Student: The target is a HEPN domain-containing protein from a Euryarchaeota archaeon.

Target sequence: MAIRPETKVWWGQAQRDFAIARLTHGERAYDAAVFFCEQASQKALKALILHRTAKMPPRIHNLPELGRLVGVPAKLSRFLAELQPHYIRTRYPDAAGAVTNKIYDGRLSLHFQRGTEKVLDWVRSRLR

Starting minibinder: YSEEARYLIRQVFTSDFPSEYFRKLIDKARENPEFAKEAIKVLREEGYSESLVRLVKRIRRRAQ

Predicted starting complex, target first:
């Protein structure tokens, strides 16, 4: 099945978001890195939904639900559930800054980066 | 600068295409230290983390 132009857009944006996640992790901006991991995962799953259904992806931000719609393996489903809460956290004011920085460290950021890479790899294999 | 910085920062976290707005934000901060200064103020006003503020500060220093 040929990859539609719309699918290429969503997939390309997922890859760009992941590139930014790696960049921000390297600059020790770990909360931004996790934000971009969530964005990359979401767009990759939406790209696959579009690829399979020829329909615009749902306007939802629930990573576990997106994963179920495309049938991700159980291990990736658990990862998506772990990542999901961080979609919302980037929208809260961080007047103190220190609390957010203590939550998001390099270990957590790398964990999400590794899992997100696996999500992207799985989706890539399915876009063929 | 302040209105432009606010627009770009908000688009990063609300747009379907955050990476494009993030790159524009970083490129403009690299090109213009005064823009970088305003972007730091806006990041703090909007409540974004100090790690992002430090990133923009680092970019500003590298540009000088």
């Amino acid at each position: 099945m040929a990859i539609r132009p719309e699918t290429k857009v969503w997939w390309g944006q997922a890859q760009r978001d992941f590139a930014i996640a790696r960049l921000t992790h390297g600059e020790r901006a770990y909360d931004a890195a996790v934000f971009f991991c969530e964005q990359a995962s979401q767009k990759a799953l939406k790209a696959l939904i579009l690829h399979r259904t020829a329909k615009m992806p749902p306007r939802i931000h629930n990573l576990p639900e997106l994963g179920r719609l495309v049938g991700v393996p159980a291990k990736l489903s658990r990862f998506l559930a772990e990542l999901q809460p961080h979609y919302i956290r980037t929208r809260y004011p961080d007047a103190a800054g220190a609390v957010t920085n203590k939550i998001y460290d390099g270990r957590l950021s790398l964990h999400f980066q590794r899992g997100t890479e696996k999500v992207l790899d799985w989706v890539r294999s399915r876009l063929r | 600068y302040s209105e432009e910085a606010r627009y770009l920062i908000r688009q990063v976290f609300t747009s379907d295409f955050p990476s494009e707005y993030f790159r524009k934000l970083i490129d403009k901060a690299r090109e213009n230290p005064e823009f970088a200064k305003e972007a730091i103020k806006v990041l703090r006003e909007e409540g974004y983390s100090e790690s992002l503020v430090r990133l923009v500060k680092r970019i500003r220093r590298r540009a000088q």

Tutor: Every structure and effect here is computed rather than measured, with each outcome resting on how a prediction scores the interface.

Student: What does L52F do to the binder?

Tutor: It comes out behind in the prediction. L52, in the binder's fourth helix, rests against target A32. Phenylalanine keeps that contact, and binder Y48 gains one with target Y92, but the ring may fit less comfortably than leucine.

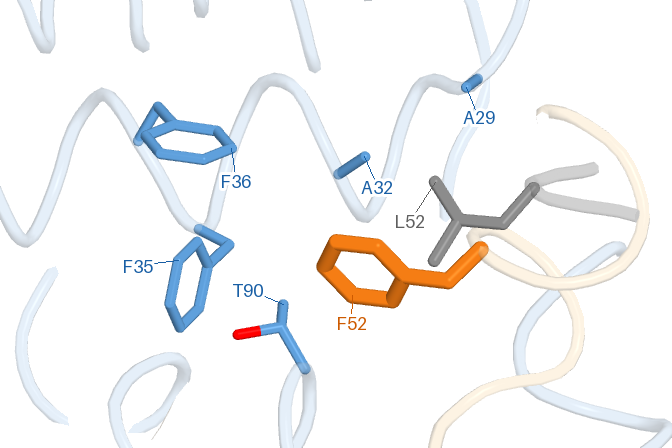
L52F beside target A32, F35 and F36, with the old side chain gray, the new one orange and target residues blue. These views use one predicted model apiece and draw its polar contacts as dashes; the description keeps to bonds found in a majority of the models.

Student: And F13K, R54E and L55V together?

Tutor: This mutant is inferior by the score, with no reliable placement on the target. In the starting design, F13 in the first helix lies against target F35, L55 leans on target E27, and R54 has no lasting partner. Losing hydrophobic surface could explain it, though no single mutation can be blamed.

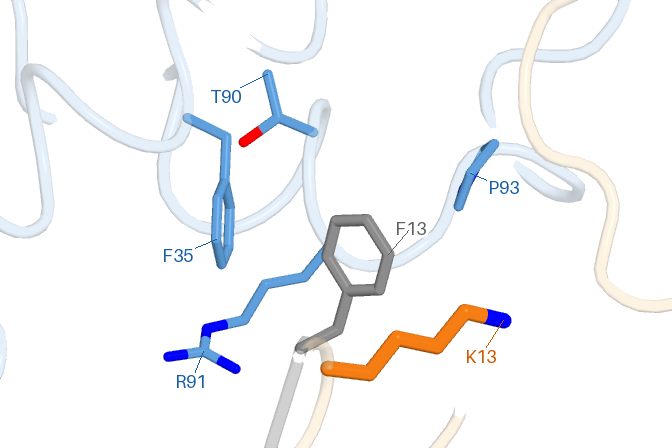
F13K with target F35, T90, R91 and P93.

Student: What about R23F?

Tutor: It is predicted to destabilize the complex. R23, in the second helix, has no consistent contact, whereas phenylalanine reaches target I20. That added hydrophobic contact leaves the decline unexplained.

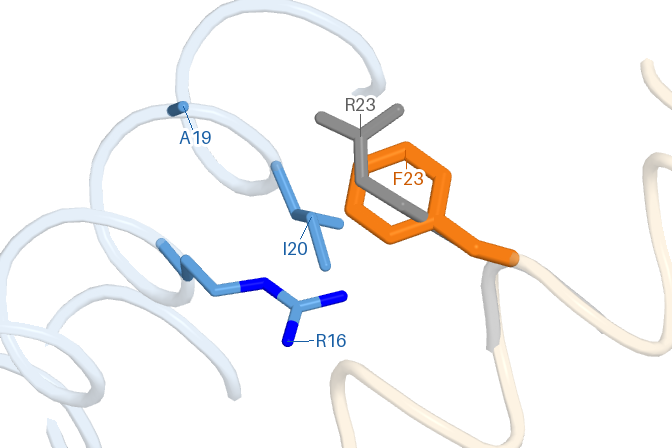
R23F with target R16, A19 and I20.

Student: How does the combination of S19V, E50Q and L52F fare?

Tutor: It comes out behind, and the prediction cannot settle on a pose. Valine removes the hydroxyl of S19, a second-helix residue that hydrogen-bonds to target D17, while E50 only grazes target N101 to begin with. L52F is already unfavorable alone, so this says little about the other two.

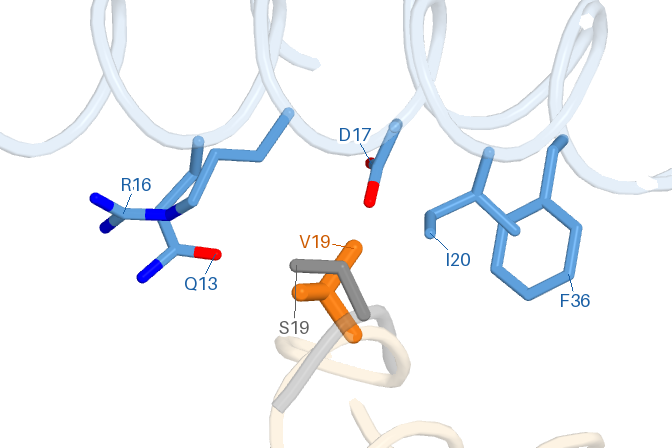
S19V with target Q13, R16, D17, I20 and F36.

Student: What happens with F17N, P18S and S51G?

Tutor: The mutant comes out ahead in the prediction and becomes the working design. In the loop before the second helix, F17 merely lies against target Q13, whereas N17 hydrogen-bonds to it. P18 packs against target F35, F36 and Q39; serine still touches both rings and adds hydrogen bonds to target D17, Q39 and K43. G51 gives up serine's hydrogen bond to target D31, and binder R62 loses its salt bridge to target E27. Matching polar groups to a polar patch plausibly outweighs those losses, but the credit belongs to all three mutations together.

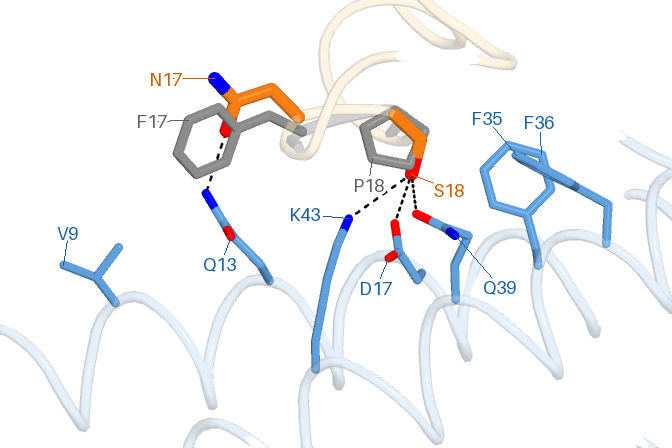
P18S and F17N with target Q13, D17, F35, F36, Q39 and K43.

Student: What does S49T do to that design?

Tutor: It comes out far behind. In the loop before the fourth helix, serine and threonine both touch and hydrogen-bond to target D31, so the contacts offer no explanation. Perhaps the extra methyl group strains the turn.

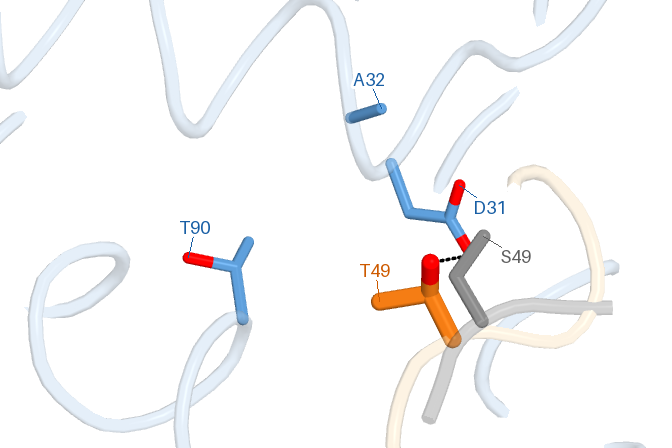
S49T with target D31, A32 and T90.

Student: And T14Y?

Tutor: By the score, it is inferior to the working design. T14, in the first helix, has no regular partner, and tyrosine reaches target Y92. As with R23F, a new aromatic contact brings no benefit, for reasons that are unclear.

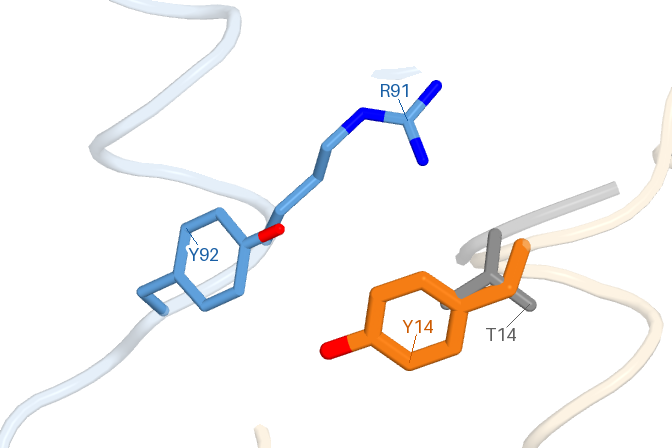
T14Y with target R91 and Y92.

Student: How about V12A?

Tutor: That is predicted to destabilize the complex greatly. V12, in the first helix, sits against target F36, while alanine only brushes F35 and F36. Binder T14 gains a backbone hydrogen bond to target R91, but binder S49 loses its packing against target D31. Valine's two methyl groups probably fill space that alanine leaves empty.

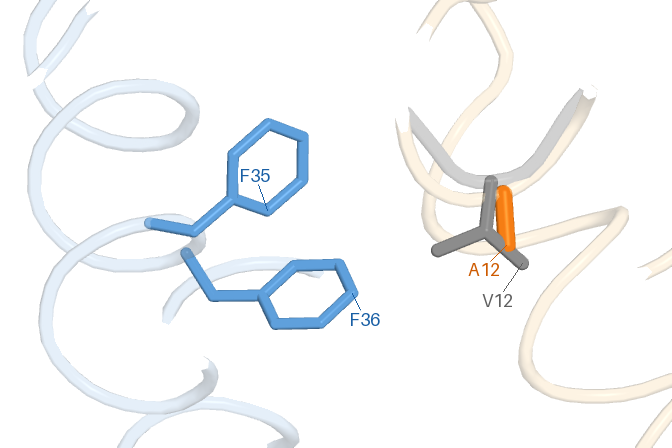
V12A with target F35 and F36.

Student: What is the effect of Y48K?

Tutor: It is predicted to stabilize the complex, so it joins the working design. Y48, in the loop, rests on target P93; lysine instead hydrogen-bonds to the backbone of target R91. The backbones of binder E50 and G51 also gain hydrogen bonds to target D31, although binder S18 loses its contacts with target F35 and Q39, and S49 packs less closely. A slender side chain may let the start of the fourth helix settle over D31, where exposed backbone NH groups would suit a carboxylate.

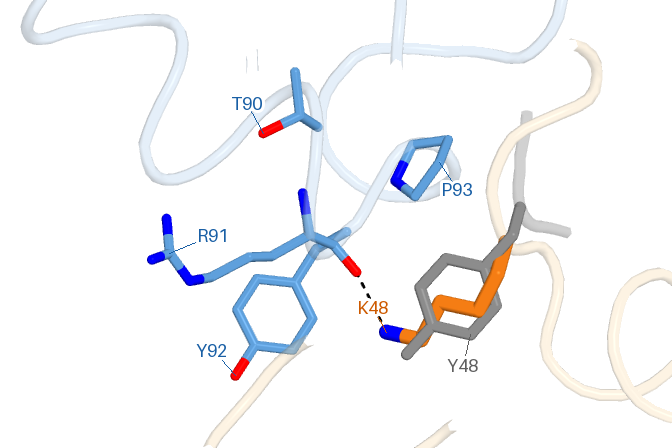
Y48K with target T90, R91, Y92 and P93.

Student: What about N17L, S19D and F22K together?

Tutor: The mutant is far inferior by the score, and its placement is uncertain. Leucine cannot make N17's side-chain hydrogen bond to target Q13, and aspartate would put a negative charge beside target D17. Lysine replaces a second-helix ring that covers target I20, L23, T24 and F36. Any of these could be responsible.

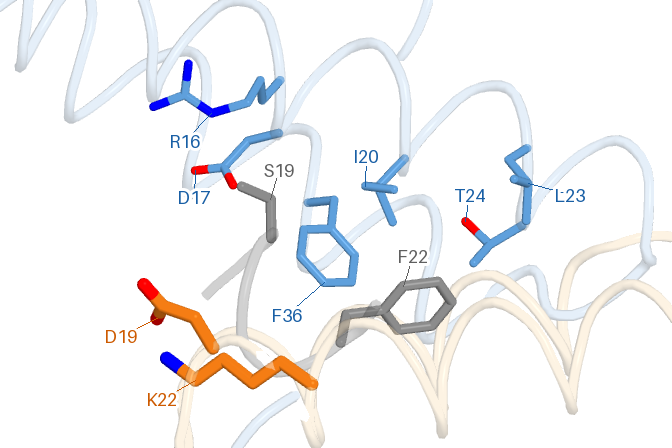
S19D and F22K, laid onto the earlier design's pose, with target R16, D17, I20, L23, T24 and F36.

Student: And F22M alone?

Tutor: It falls behind in the prediction. Methionine keeps target I20 and F36 but loses L23 and T24. Small gains at binder S18 and A19's position aside, this mostly hydrophobic patch seems better covered by a flat ring than by a flexible chain.

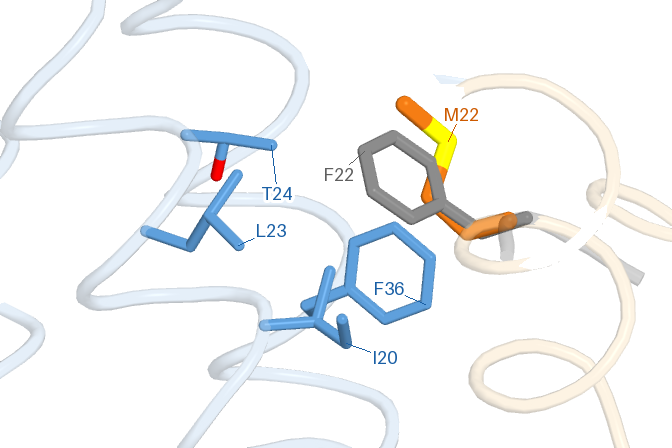
F22M with target I20, L23, T24 and F36.

Student: What does L52E do?

Tutor: A large destabilization is predicted, with no dependable pose. Leucine gives target A32 a nonpolar partner. Glutamate would bring a charge to that spot, near the acidic target D31, which is a likely cause.

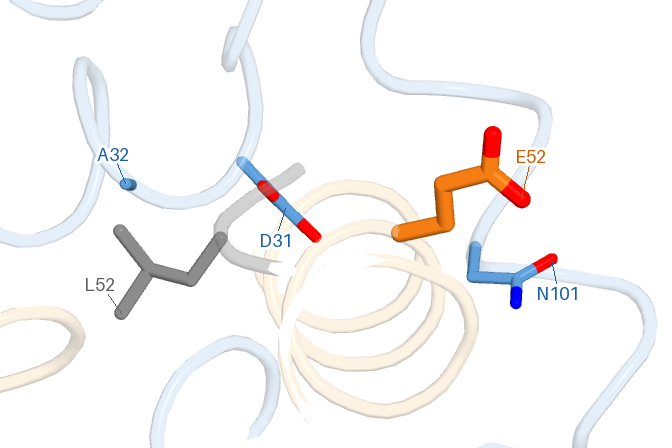
L52E, laid onto the earlier design's pose, with target D31, A32 and N101.

Student: How do K48E, R58Y and R62F fare together?

Tutor: They come out far behind, again without a trustworthy pose. Glutamate cannot donate K48's hydrogen bond to the backbone of target R91. In the fourth helix, tyrosine cannot reproduce R58's salt bridge to target E27, a residue that R62 hardly reaches. Removing three positive charges near target acids may be the trouble, but the effects cannot be separated.

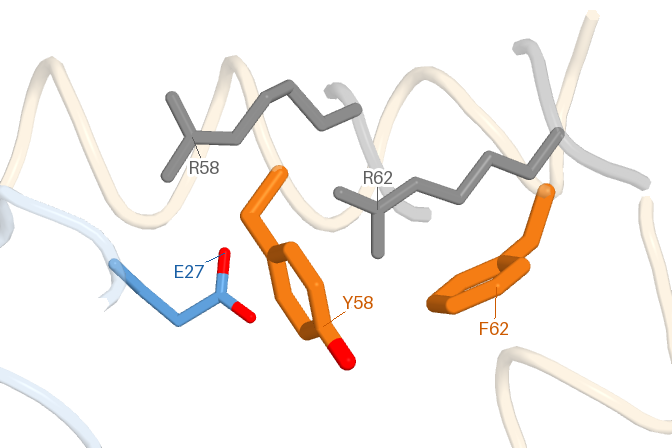
R58Y and R62F, laid onto the earlier design's pose, with target E27.

Student: What about K48W?

Tutor: It is much inferior by the score. Tryptophan trades the hydrogen bond to target R91 for packing against target D31, T90 and P93, and the binder shifts. Binder S49 gains a backbone bond to D31, but E50 and G51 lose theirs, and R58 loses its bond to the backbone of target E27. As with tyrosine here, a ring seems to keep the helix from seating on D31.

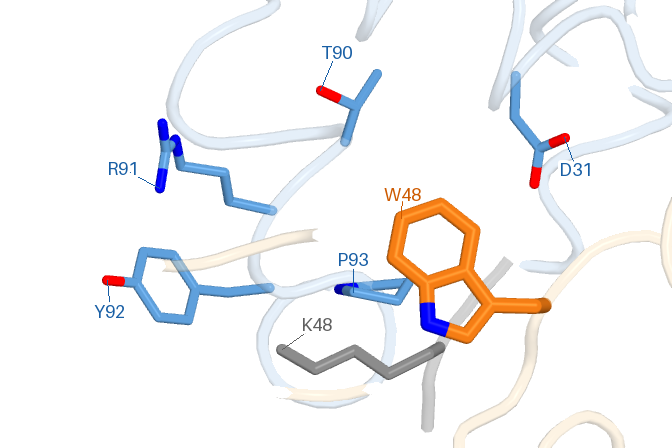
K48W with target D31, T90, R91, Y92 and P93.

Student: And F22W?

Tutor: The prediction puts it far behind. Tryptophan retains target I20, T24 and F36 but loses L23. Since methionine also falls short, the patch appears to want phenylalanine's particular shape.

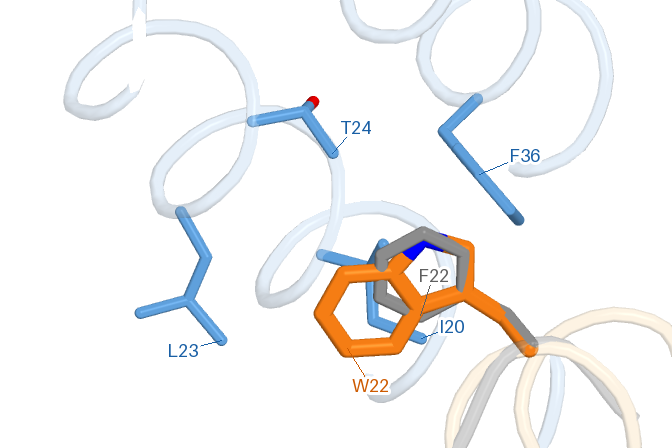
F22W with target I20, L23, T24 and F36.

Student: What does D16N change?

Tutor: The score is about level, and the working design keeps D16. This loop residue hydrogen-bonds to target K43 through its backbone, which asparagine does equally well. The charge therefore seems to matter little.

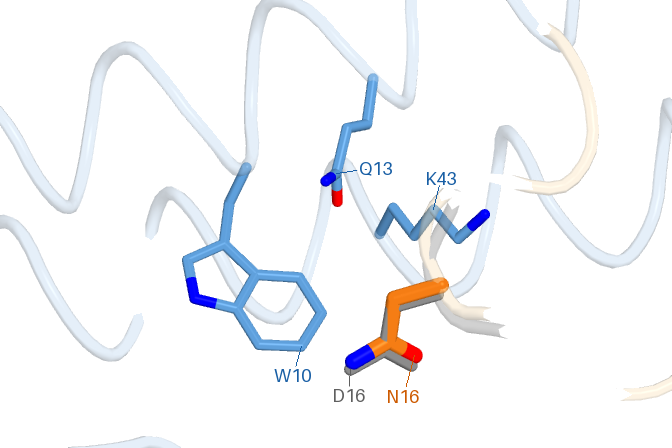
D16N with target W10, Q13 and K43.

Student: How about R54E by itself?

Tutor: It is predicted to leave stability essentially unchanged, and R54 stays. In the working design, this fourth-helix arginine hydrogen-bonds to the backbone of target R28, while glutamate finds no lasting partner. That bond looks dispensable.

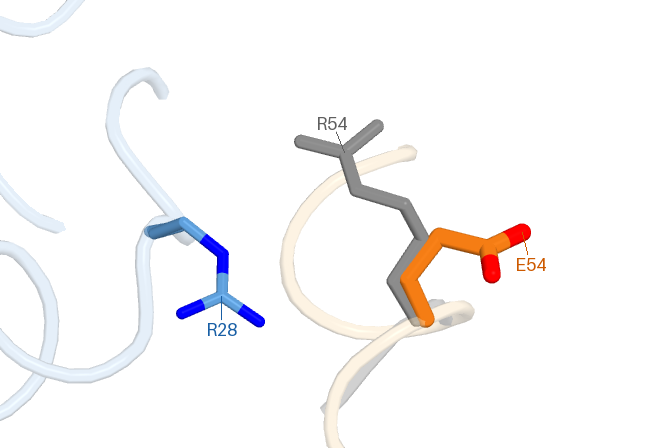
R54E with target R28.

Student: What happens with S19A?

Tutor: It is superior by the score and is carried into the working design. Alanine loses serine's packing against target D17 but keeps the backbone hydrogen bond to it and the contact with target R16. Binder R23 now also reaches target I20. The hydroxyl appears unnecessary at this stage, and alanine's preference for helices may help.

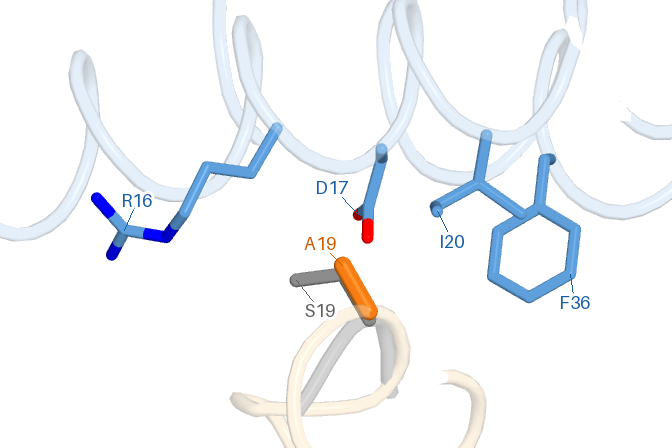
S19A with target R16, D17, I20 and F36.

Student: And L52Y?

Tutor: It is predicted to destabilize the complex severely. Tyrosine still touches target A32, and binder S49 regains packing against target D31. However, binder E50 and G51 lose their backbone bonds to D31, and F22 loses target L23. As with phenylalanine, the ring is probably too bulky here.

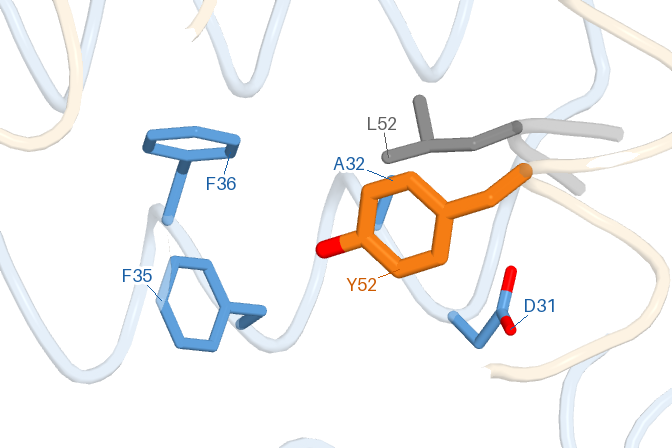
L52Y with target D31, A32, F35 and F36.

Student: Which design is best overall?

Tutor: The one carrying F17N, P18S, S19A, Y48K and S51G. It comes out far ahead of the start, with a confidently predicted interface.

Final sequence: YSEEARYLIRQVFTSDNSAEYFRKLIDKARENPEFAKEAIKVLREEGKSEGLVRLVKRIRRRAQ

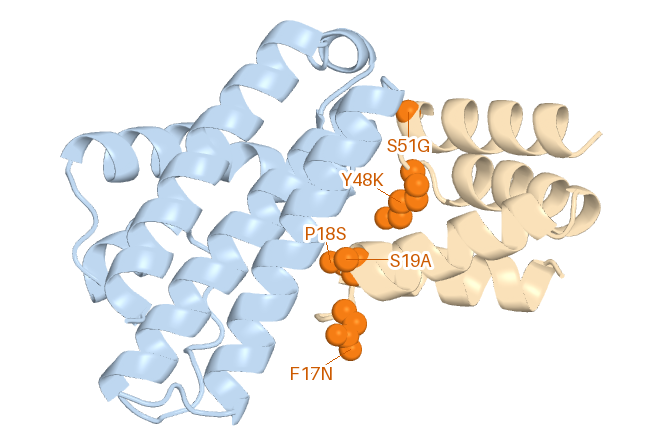
The whole final complex, with the target pale blue, the binder pale orange and side chains that differ from the start as orange spheres.

Student: So what does this target want from a binder?

Tutor: The predictions favor closely fitted hydrophobic side chains: phenylalanine at binder position 22 over target I20, L23, T24 and F36, leucine at 52 against target A32, and valine rather than alanine at 12. F13 also covers target F35, though it is never changed alone.

Around these, they favor polar contacts. N17 and S18, which arrive together with G51, meet target Q13, D17 and K43, with a small alanine beside them at 19. Lysine at 48 reaches the backbone of target R91, while S49 and the backbones of E50 and G51 hold target D31. R58 pairs with target E27, although its individual worth is untested. Binder positions 16 and 54 tolerate the charge changes tried.

The predictions argue against aromatic rings at 48 or 52, an acid at 52, threonine at 49, and methionine or tryptophan at 22. They also disfavor tyrosine at 14 and phenylalanine at 23, even though each adds a contact.